Mutations in a minibinder designed against a cupin domain-containing protein

The target is a cupin domain-containing protein from Pseudomonadota.

Target sequence: MAIPAWLWLPATANAAPETPGVRVQTLLKSTTSWDKTGYTAYPSGTPELAVLRITIAPNTTLGWHTHPIPNAAYVETGELTVERADSGASKTYVAGQVLPELVDIAHRGITGDKGADLIVFYASTPGKPLAVPATVPSAPASLKAASE

Starting binder sequence: SNIERAARLIRRVVRALAEGKLTREDVEELLEFLVEHIPEDEVDEVEVLMAFAGGEDPETQEMLRRLMDEFKRRLAEKRARRR

The predicted pose of the binder on its target:
């Protein structure tokens, strides 16, 4: 009478769950902004770290602006669609995601029904603004009428 | 807070421009408030508020850029006079 080999294997693998000491999750690591434009450099001079909490109401379209410095936005709640002015390219970020923002390129943020709460990190230097209003021409109405 | 007041004044100026009702007094009220009441360590918040406040209208966008430049100019003048 042969005893099956599996009968002799010790009970295994069901050890108590390991106690986690540290967990690490990458939320952002990129040399490009969300539209795949390459970053060039951090600003020269003394680093000035700025972290802002920005609350954007539901159904809001922000004005066109630029940032002269690298920045990344964590979406804490809601969702944010970012749009590049010259191409119309856009991307939507939801709670838990981090967006790598455009530098020196006009863009805006747009929220839906939930608005957005953001934590934004700016890699700045003294004397640089975090954001600058930008002027973006509207499409002329005569061109739009001709296409109908 | 002073930042909340700044946000309200900026929105009022933007609305007044869009409605064709903006006056020199409206602009002066905003600039005087910012220079008098916004401490140097809150200037970034005002800059972000101004940068976000524009809409689709290029005139509004240009007005905000000019307001930001004038705010910064008046802050620099105020600092230079304090010896």
């Amino acid at each position: 009478m042969a005893i099956p080999a599996w009968l002799w294997l010790p009970a295994t693998a069901n050890a108590a769950p390991e106690t986690p000491g540290v967990r690490v999750q990458t939320l952002l690591k990129s040399t490009t902004s969300w539209d795949k434009t390459g970053y060039t450099a951090y600003p020269s001079g003394t680093p000035e770290l700025a972290v802002l909490r920005i609350t954007i109401a539901p159904n809001t379209t922000l004005g066109w602006h630029t940032h002269p410095i690298p920045n990344a936005a964590y979406v804490e709640t809601g969702e944010l669609t970012v749009e590049r002015a010259d191409s119309g390219a856009s991307k939507t970020y939801v709670a838990g995601q981090v967006l790598p923002e455009l530098v020196d390129i006009a863009h805006r943020g747009i929220t839906g029904d939930k608005g957005a709460d953001l934590i934004v990190f700016y890699a700045s230097t003294p004397g640089k603004p975090l954001a600058v209003p930008a002027t973006v021409p509207s499409a002329p109405a005569s061109l739009k009428a001709a296409s109908e | 807070s002073n930042i909340e007041r700044a946000a309200r004044l900026i929105r009022r100026v933007v609305r007044a421009l869009a409605e064709g009702k903006l006056t020199r007094e409206d602009v002066e009220e905003l600039l005087e408030f910012l220079v008098e009441h916004i401490p140097e360590d809150e200037v970034d918040e005002v800059e972000v508020l101004m940068a976000f406040a524009g809409g689709e209208d290029p005139e509004t966008q240009e007005m905000l850029r000019r307001l930001m430049d004038e705010f910064k100019r008046r802050l620099a003048e105020k600092r230079a006079r304090r010896r």

Every structure and outcome described here comes from computer prediction, with no laboratory measurement behind it.

The first design carries M50K and is predicted to bind far less tightly than the starting binder, which serves as the initial reference. M50 lies in the binder's third helix and only grazes target P133. With lysine there, no reliable bound arrangement emerges, so there are no new contacts to compare. Such a marginal contact does not explain so large a loss. Methionine may support the binder's own helical packing, where a charge would be hard to accommodate, but this is an inference. The mutation is dropped.

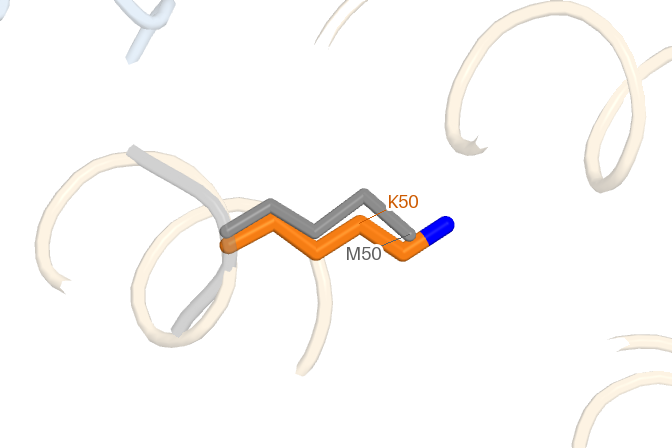
Binder mutation M50K, with the old side chain in gray and the new one in orange; target residues, blue in the close-ups, are too distant to be drawn here. Each close-up shows one of several predicted models, with close polar atoms joined by dashes; a bond that most other predictions lack is treated as absent in the text.

For R65D, in the binder's fourth helix, the predicted result is a setback. R65 makes only glancing contact with target P133, whereas D65 packs against it, and binder Q61 gains contact with target W64. The added contacts therefore do not account for the outcome. One possibility is that a short, negatively charged side chain sits poorly against a proline ring, which offers it no hydrogen bond donor. Aspartate also favors helices less than arginine does. R65 is retained.

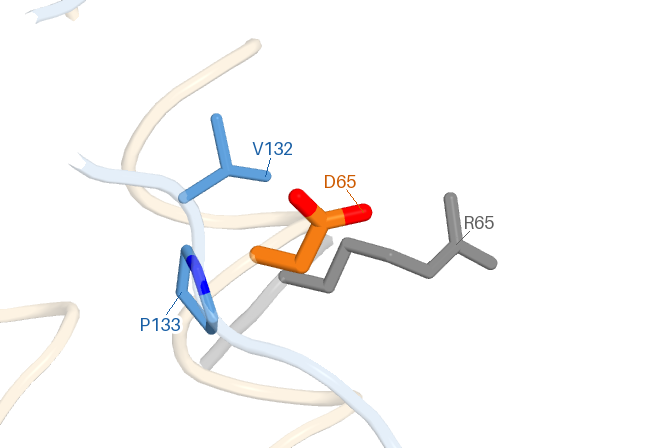
Binder mutation R65D beside target V132 and P133.

V48A is likely to weaken binding. In the reference, V48 on the third helix packs against L52, a strand residue of the target, while alanine hardly reaches it. Trimming valine to a methyl group plausibly leaves this hydrophobic spot underfilled, with less nonpolar surface buried when the two proteins meet. The reference keeps its valine.

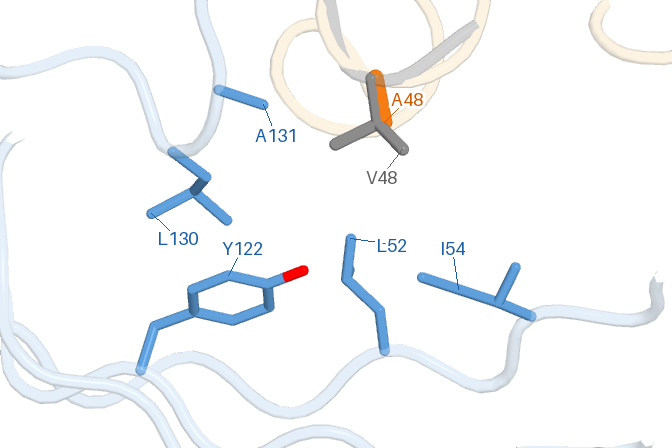
Binder mutation V48A with target L52, I54, Y122, L130 and A131.

Carrying A51N/L64K, the binder is expected to attach much less firmly. A51, in the third helix, nestles against target H65, A131, V132 and P133. N51 keeps these neighbors and adds hydrogen bonds to the backbone of A131 and V132, while K64 in the fourth helix rests on target P133 as L64 did. The surrounding contacts shift: binder Q61 leaves target T135 and V136 to bond with the backbone of target W64, and binder E56 and P58 pick up contacts with target W64 and T135, respectively. A larger polar residue in a snug site and a charge in place of leucine could each be costly, and their effects cannot be separated. The new hydrogen bonds evidently do not compensate, and neither mutation is kept.

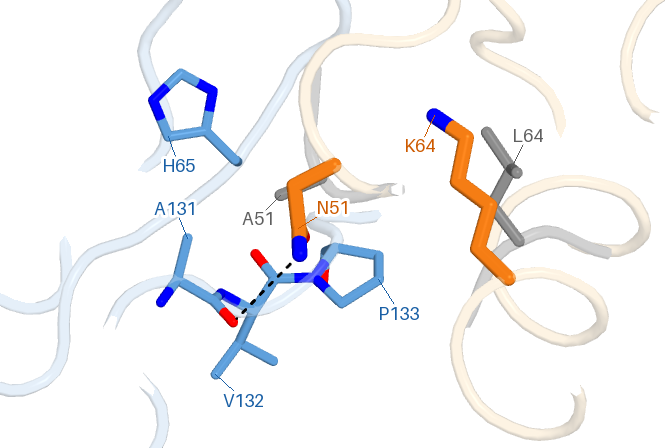
Binder mutations A51N/L64K with target H65, A131, V132 and P133.

The predicted effect of Q61N/L64M is neutral. Q61, on the fourth helix, packs against target T135 and hydrogen bonds to the backbone of V136. The shorter asparagine gives up both and merely brushes target G63, W64, P133 and A134. M64 preserves the packing on target P133, as suits a flexible nonpolar substitute for leucine, and binder R65 also settles against that proline. Either the Q61 contacts matter little or the other changes offset their loss. The reference is unchanged.

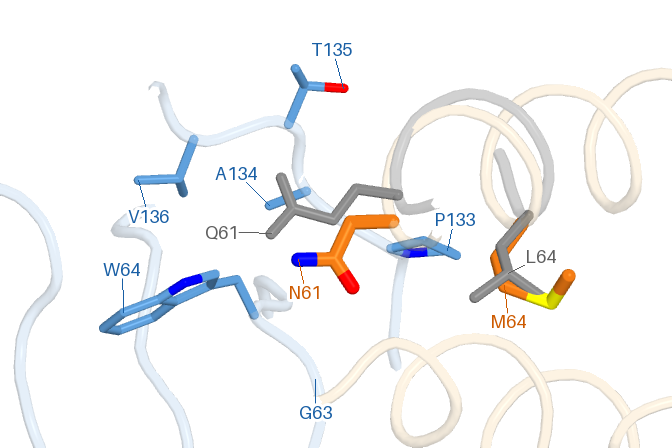
Binder mutations Q61N/L64M with target G63, W64 and P133 through V136.

The M50K/F52M variant should, by prediction, bind far less tightly than the reference. Binder F52, in the third helix, normally packs against target I54, L62 and H65 and forms a backbone hydrogen bond with G63. The variant yields no dependable model of the complex, so the fate of those contacts is unknown. Because M50K alone has a similar effect, this design says little about methionine at position 52. Both mutations are discarded.

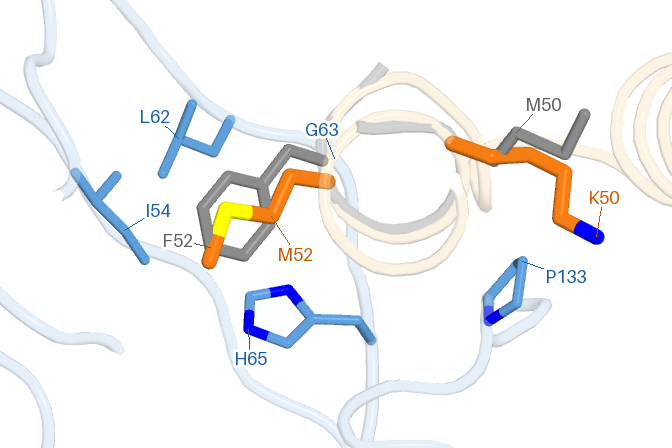
Binder mutations M50K/F52M with target I54, L62, G63, H65 and P133.

For F52L/E56A, the prediction is a step backward. Leucine at binder position 52 holds on to target L62, H65 and the G63 backbone but no longer packs against I54. In the binder loop that follows, alanine removes the salt bridge between E56 and target R108, leaving only faint contact with R108 and W64. Binder M68 also loses its packing on target P133. Reduced hydrophobic coverage and the missing charge pair are both reasonable explanations, and the design does not distinguish them. F52 and E56 stay.

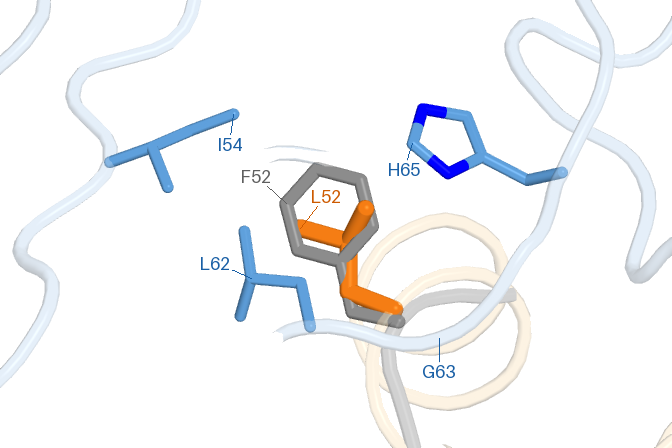
The binder's F52L mutation with target I54, L62, G63 and H65.

G54H probably leaves binding unchanged. G54, in the loop between the binder's third and fourth helices, makes a backbone hydrogen bond with target G63. Histidine instead packs against target T61 and bonds to its backbone. One attachment to this part of the target appears to substitute for another, which suggests that the position has room for a side chain but gains nothing from this one. The mutation is not adopted.

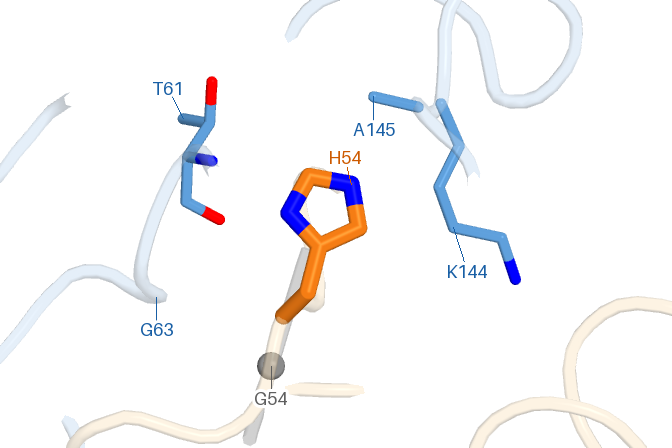
Binder mutation G54H with target T61, G63, K144 and A145.

With M68F, the binder is predicted to attach more firmly. M68, on the fourth helix, packs against target V132 and P133, and phenylalanine keeps both while extending to P129. Aromatic rings pack well against proline rings, and the broad, rigid side chain probably covers this nonpolar loop more completely than methionine does. As the only mutation in the design, M68F can be credited with the gain, and this variant becomes the reference.

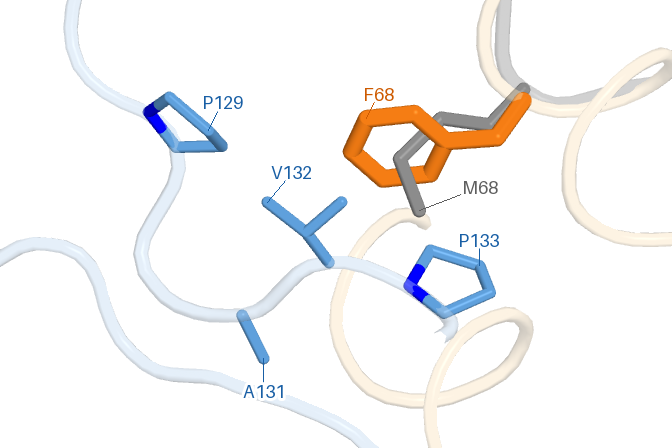
Binder mutation M68F with target P129, A131, V132 and P133.

Q61N, tested alone on the new reference, has no predicted effect. The packing on target T135 and the hydrogen bond to the V136 backbone give way to light contact with W64, P133, A134 and T135. With no second mutation to compensate, the result suggests that the glutamine's hydrogen bond contributes little, perhaps because water can satisfy the same groups about as well. Q61 remains in the reference.

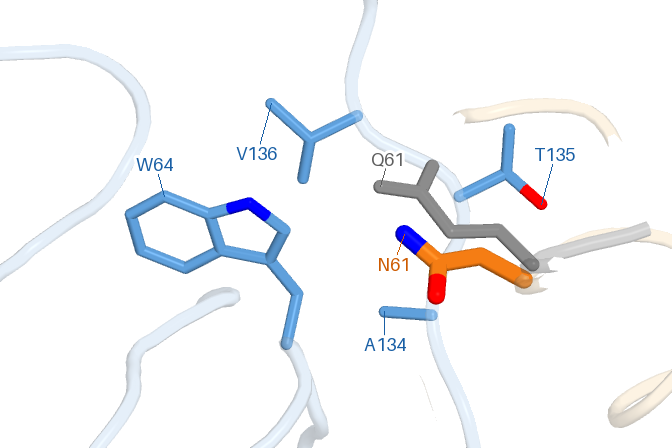
Binder mutation Q61N with target W64, A134, T135 and V136.

The Q61M/F68R variant is expected to bind less tightly than the reference. M61 trades the glutamine's contacts for packing on target P133 and A134. R68 retains target V132 but loses both prolines, P129 and P133. Binder E47 also comes away from target P129, and binder A51 from target H65, although binder P58 gains contact with target T135 and binder R65 bonds to the P133 backbone. Replacing an aromatic ring with a charged group over a nonpolar loop is a plausible cause, consistent with the benefit of M68F, but Q61M may contribute. Neither is carried forward.

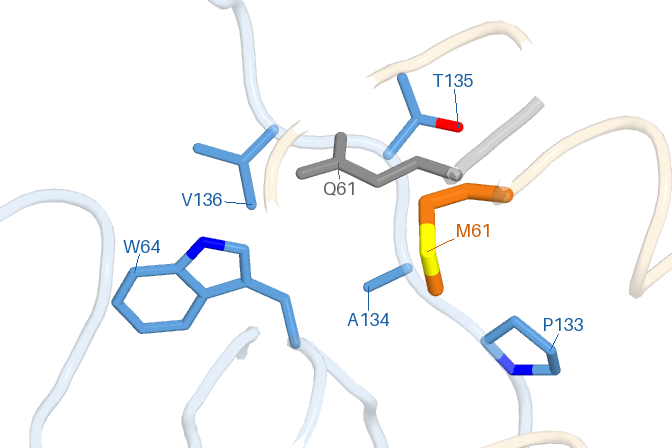
The binder's Q61M mutation with target W64 and P133 through V136.

For F52Q/R65I, the computed result is a neutral change. Q52 keeps the contacts with target L62, H65 and G63 but loses I54, and binder A51 no longer packs against target H65. Meanwhile, binder position 65 moves from target V132, where arginine rests in this reference, to P133, A134 and T135. The nonpolar isoleucine may recover along this loop what is lost at position 52, or both mutations may simply be tolerated. Losing the contact with target I54 is thus not always accompanied by weaker predicted binding. The reference stands.

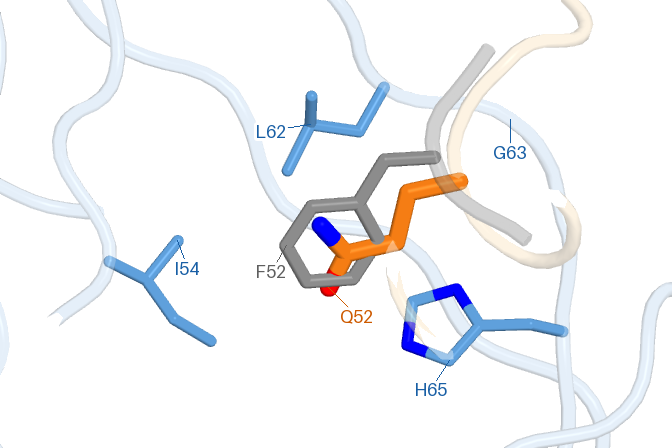
The binder's F52Q mutation with target I54, L62, G63 and H65.

D44T likely makes no difference to binding. D44, in the third helix, packs against target L130 and lies near target E48, which has the same negative charge. Threonine removes that pairing, keeps L130 and adds packing on target L52, while binder A51 loses contact with target H65. The local chemistry looks more suitable, yet no net benefit follows, so the repulsion may be weak or its relief offset by the lost contact. The mutation is set aside.

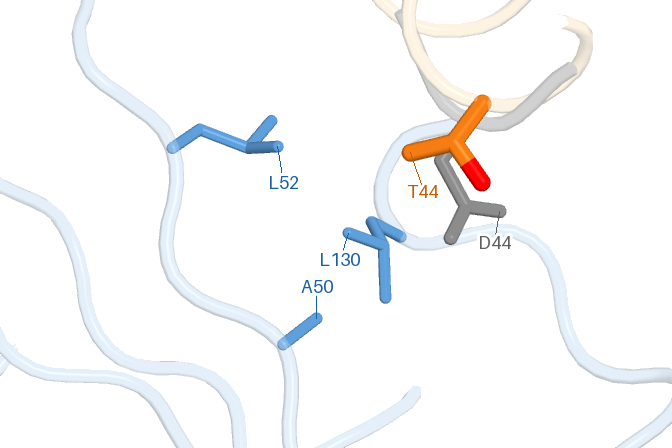
Binder mutation D44T with target A50, L52 and L130.

Carrying K72Q, the binder should attach more firmly, according to the prediction. K72, farther along the fourth helix, has no persistent contact with the target, and glutamine only skims target P129. So slight a contact does not explain the gain. A neutral side chain may be easier to place at the edge of the nonpolar patch covered by binder F68, or the effect may arise within the binder. K72Q joins M68F in the reference.

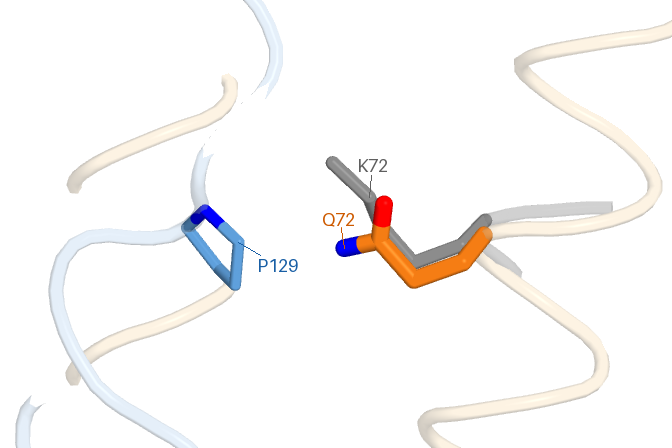
Binder mutation K72Q beside target P129.

F52R/E62R is predicted to be unfavorable. R52 preserves the packing on target L62 and H65 and the backbone bond to G63, and it adds a hydrogen bond to H65, but it loses target I54. R62, in the fourth helix, lies against target T135 as the glutamate did. Elsewhere, binder E47 bonds to the backbone of target L130 and binder V48 packs on target L52. These additions do not translate into a gain. Placing a charge in the largely hydrophobic site of F52 may be costly, although the charge reversal at position 62 could also be responsible. Both mutations are dropped.

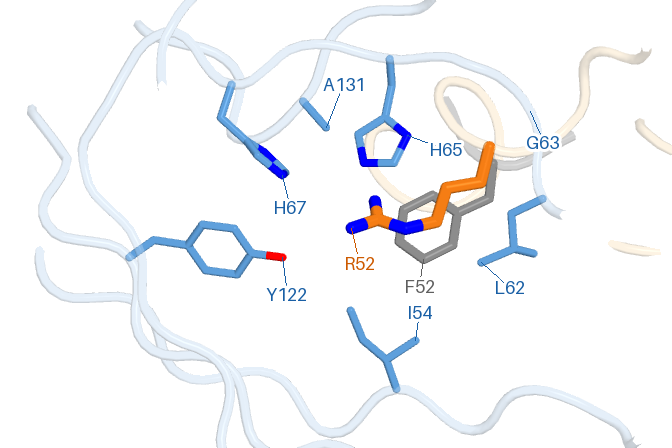
The binder's F52R mutation with target I54, L62, G63, H65, H67, Y122 and A131.

The V48I/Q61N variant is predicted to bind as well as the reference. In this reference, binder V48 sits only loosely among target L52, I54, Y122, L130 and A131, and isoleucine does the same. N61 again gives up target T135 and V136, staying just within reach of W64 and A134, while binder E47 gains a hydrogen bond to the backbone of target L130. Both substitutions are conservative, and neither is taken up.

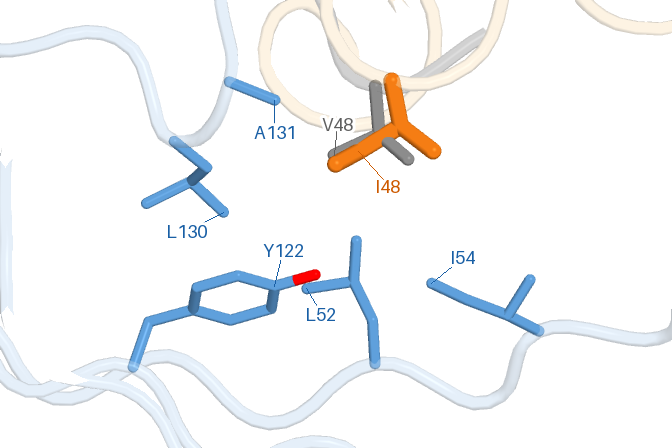
The binder's V48I mutation, from the V48I/Q61N design, with target L52, I54, Y122, L130 and A131.

For V48I alone, the predicted change is also neutral. The extra carbon produces no closer packing against the same target residues, which makes it unlikely that the previous design concealed a benefit from isoleucine. Together with V48A, this suggests that the site prefers a nonpolar side chain at least as large as valine, without rewarding this modest increase. V48 is retained.

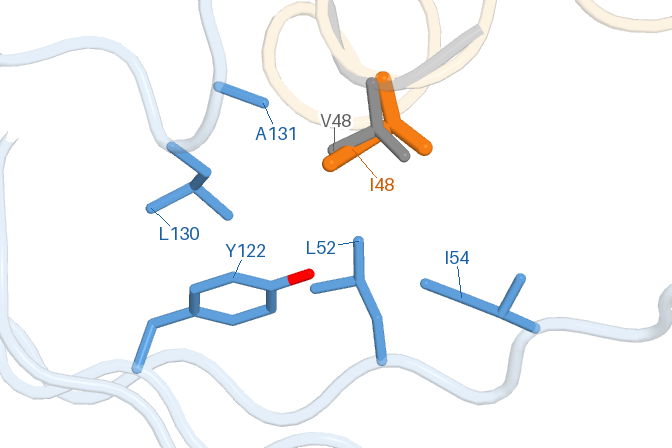
Binder mutation V48I with target L52, I54, Y122, L130 and A131.

D44G/Q61N is likely to strengthen binding. Glycine removes the negative charge near target E48 and has only slight contact with target L52 and L130. N61 packs against target T135 here, without the bond to V136. Binder E47 gains a hydrogen bond to the backbone of target L130, and binder V48 packs against target L52. Removing the side chain at position 44 may let the third helix seat better, since removing only the charge with threonine gives no gain. The earlier neutral results for Q61N also point toward the glycine, but D44G is never tested alone, so the credit belongs to the pair. Both mutations enter the reference.

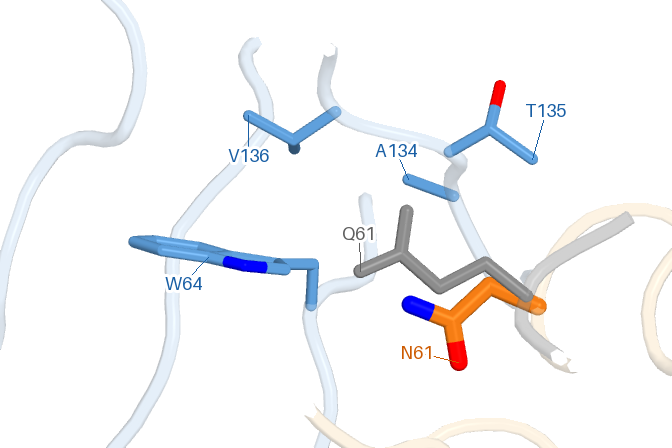
The binder's Q61N mutation, from the D44G/Q61N design, with target W64, A134, T135 and V136.

With E45R/F52L, the binder is expected to attach less firmly. Position 45, in the third helix, is at the fringe of target L52 with either glutamate or arginine. Leucine at binder position 52 once more keeps target L62, H65 and G63 while losing I54. Binder G54 regains its backbone bond to target G63 and binder F68 adds packing on target A131, without rescuing the design. Both designs containing F52L fare worse, which suggests that leucine fills the site less well than phenylalanine, though each includes a second mutation that alters charge. The reference is kept.

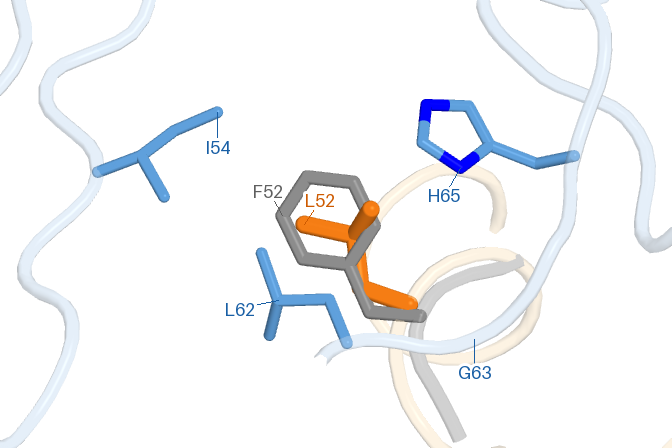
The binder's F52L mutation, from the E45R/F52L design, with target I54, L62, G63 and H65.

The best design overall is therefore D44G/Q61N/M68F/K72Q. It is predicted to bind far better than the starting binder, and its interface is modelled with confidence.

Final binder sequence: SNIERAARLIRRVVRALAEGKLTREDVEELLEFLVEHIPEDEVGEVEVLMAFAGGEDPETNEMLRRLFDEFQRRLAEKRARRR

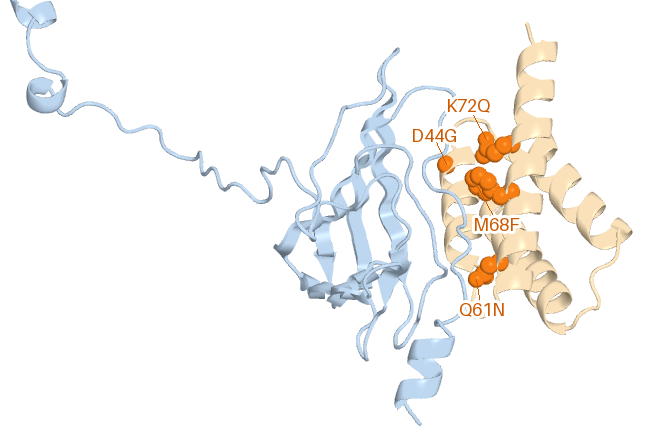
The final complex, with the target in pale blue, the binder in pale orange and the side chains that differ from the start as orange spheres.

The predictions favor a binder that covers the target's loop from P129 to P133 with mostly nonpolar side chains. The clearest preference is for an aromatic ring at binder position 68, spanning target P129, V132 and P133. It is supported by a small residue at 51, a hydrophobic one such as leucine or methionine at 64, and arginine at 65, while binder E47 packs on target P129 and bonds to the L130 backbone. On the neighboring surface, valine or isoleucine suits binder position 48, beside target L52. Phenylalanine is the best-supported choice at 52, against target I54, L62 and H65, although glutamine is tolerated together with R65I. The backbone bond from that position to target G63 and the salt bridge from binder E56 to target R108 both persist in the best design. At the margins, the predictions favor glutamine over lysine at 72, and glycine at 44 paired with asparagine at 61.

The predictions argue against lysine at binder position 50, aspartate at 65 and alanine at 48. With less certainty, because these mutations appear only in pairs, they also discourage asparagine at 51, leucine at 52, loss of the acidic side chain at 56, and positive charges at 45, 52, 62, 64 and 68. Added hydrogen bonds alone are a poor guide on this target, and the predictions favor preserving the close nonpolar fit.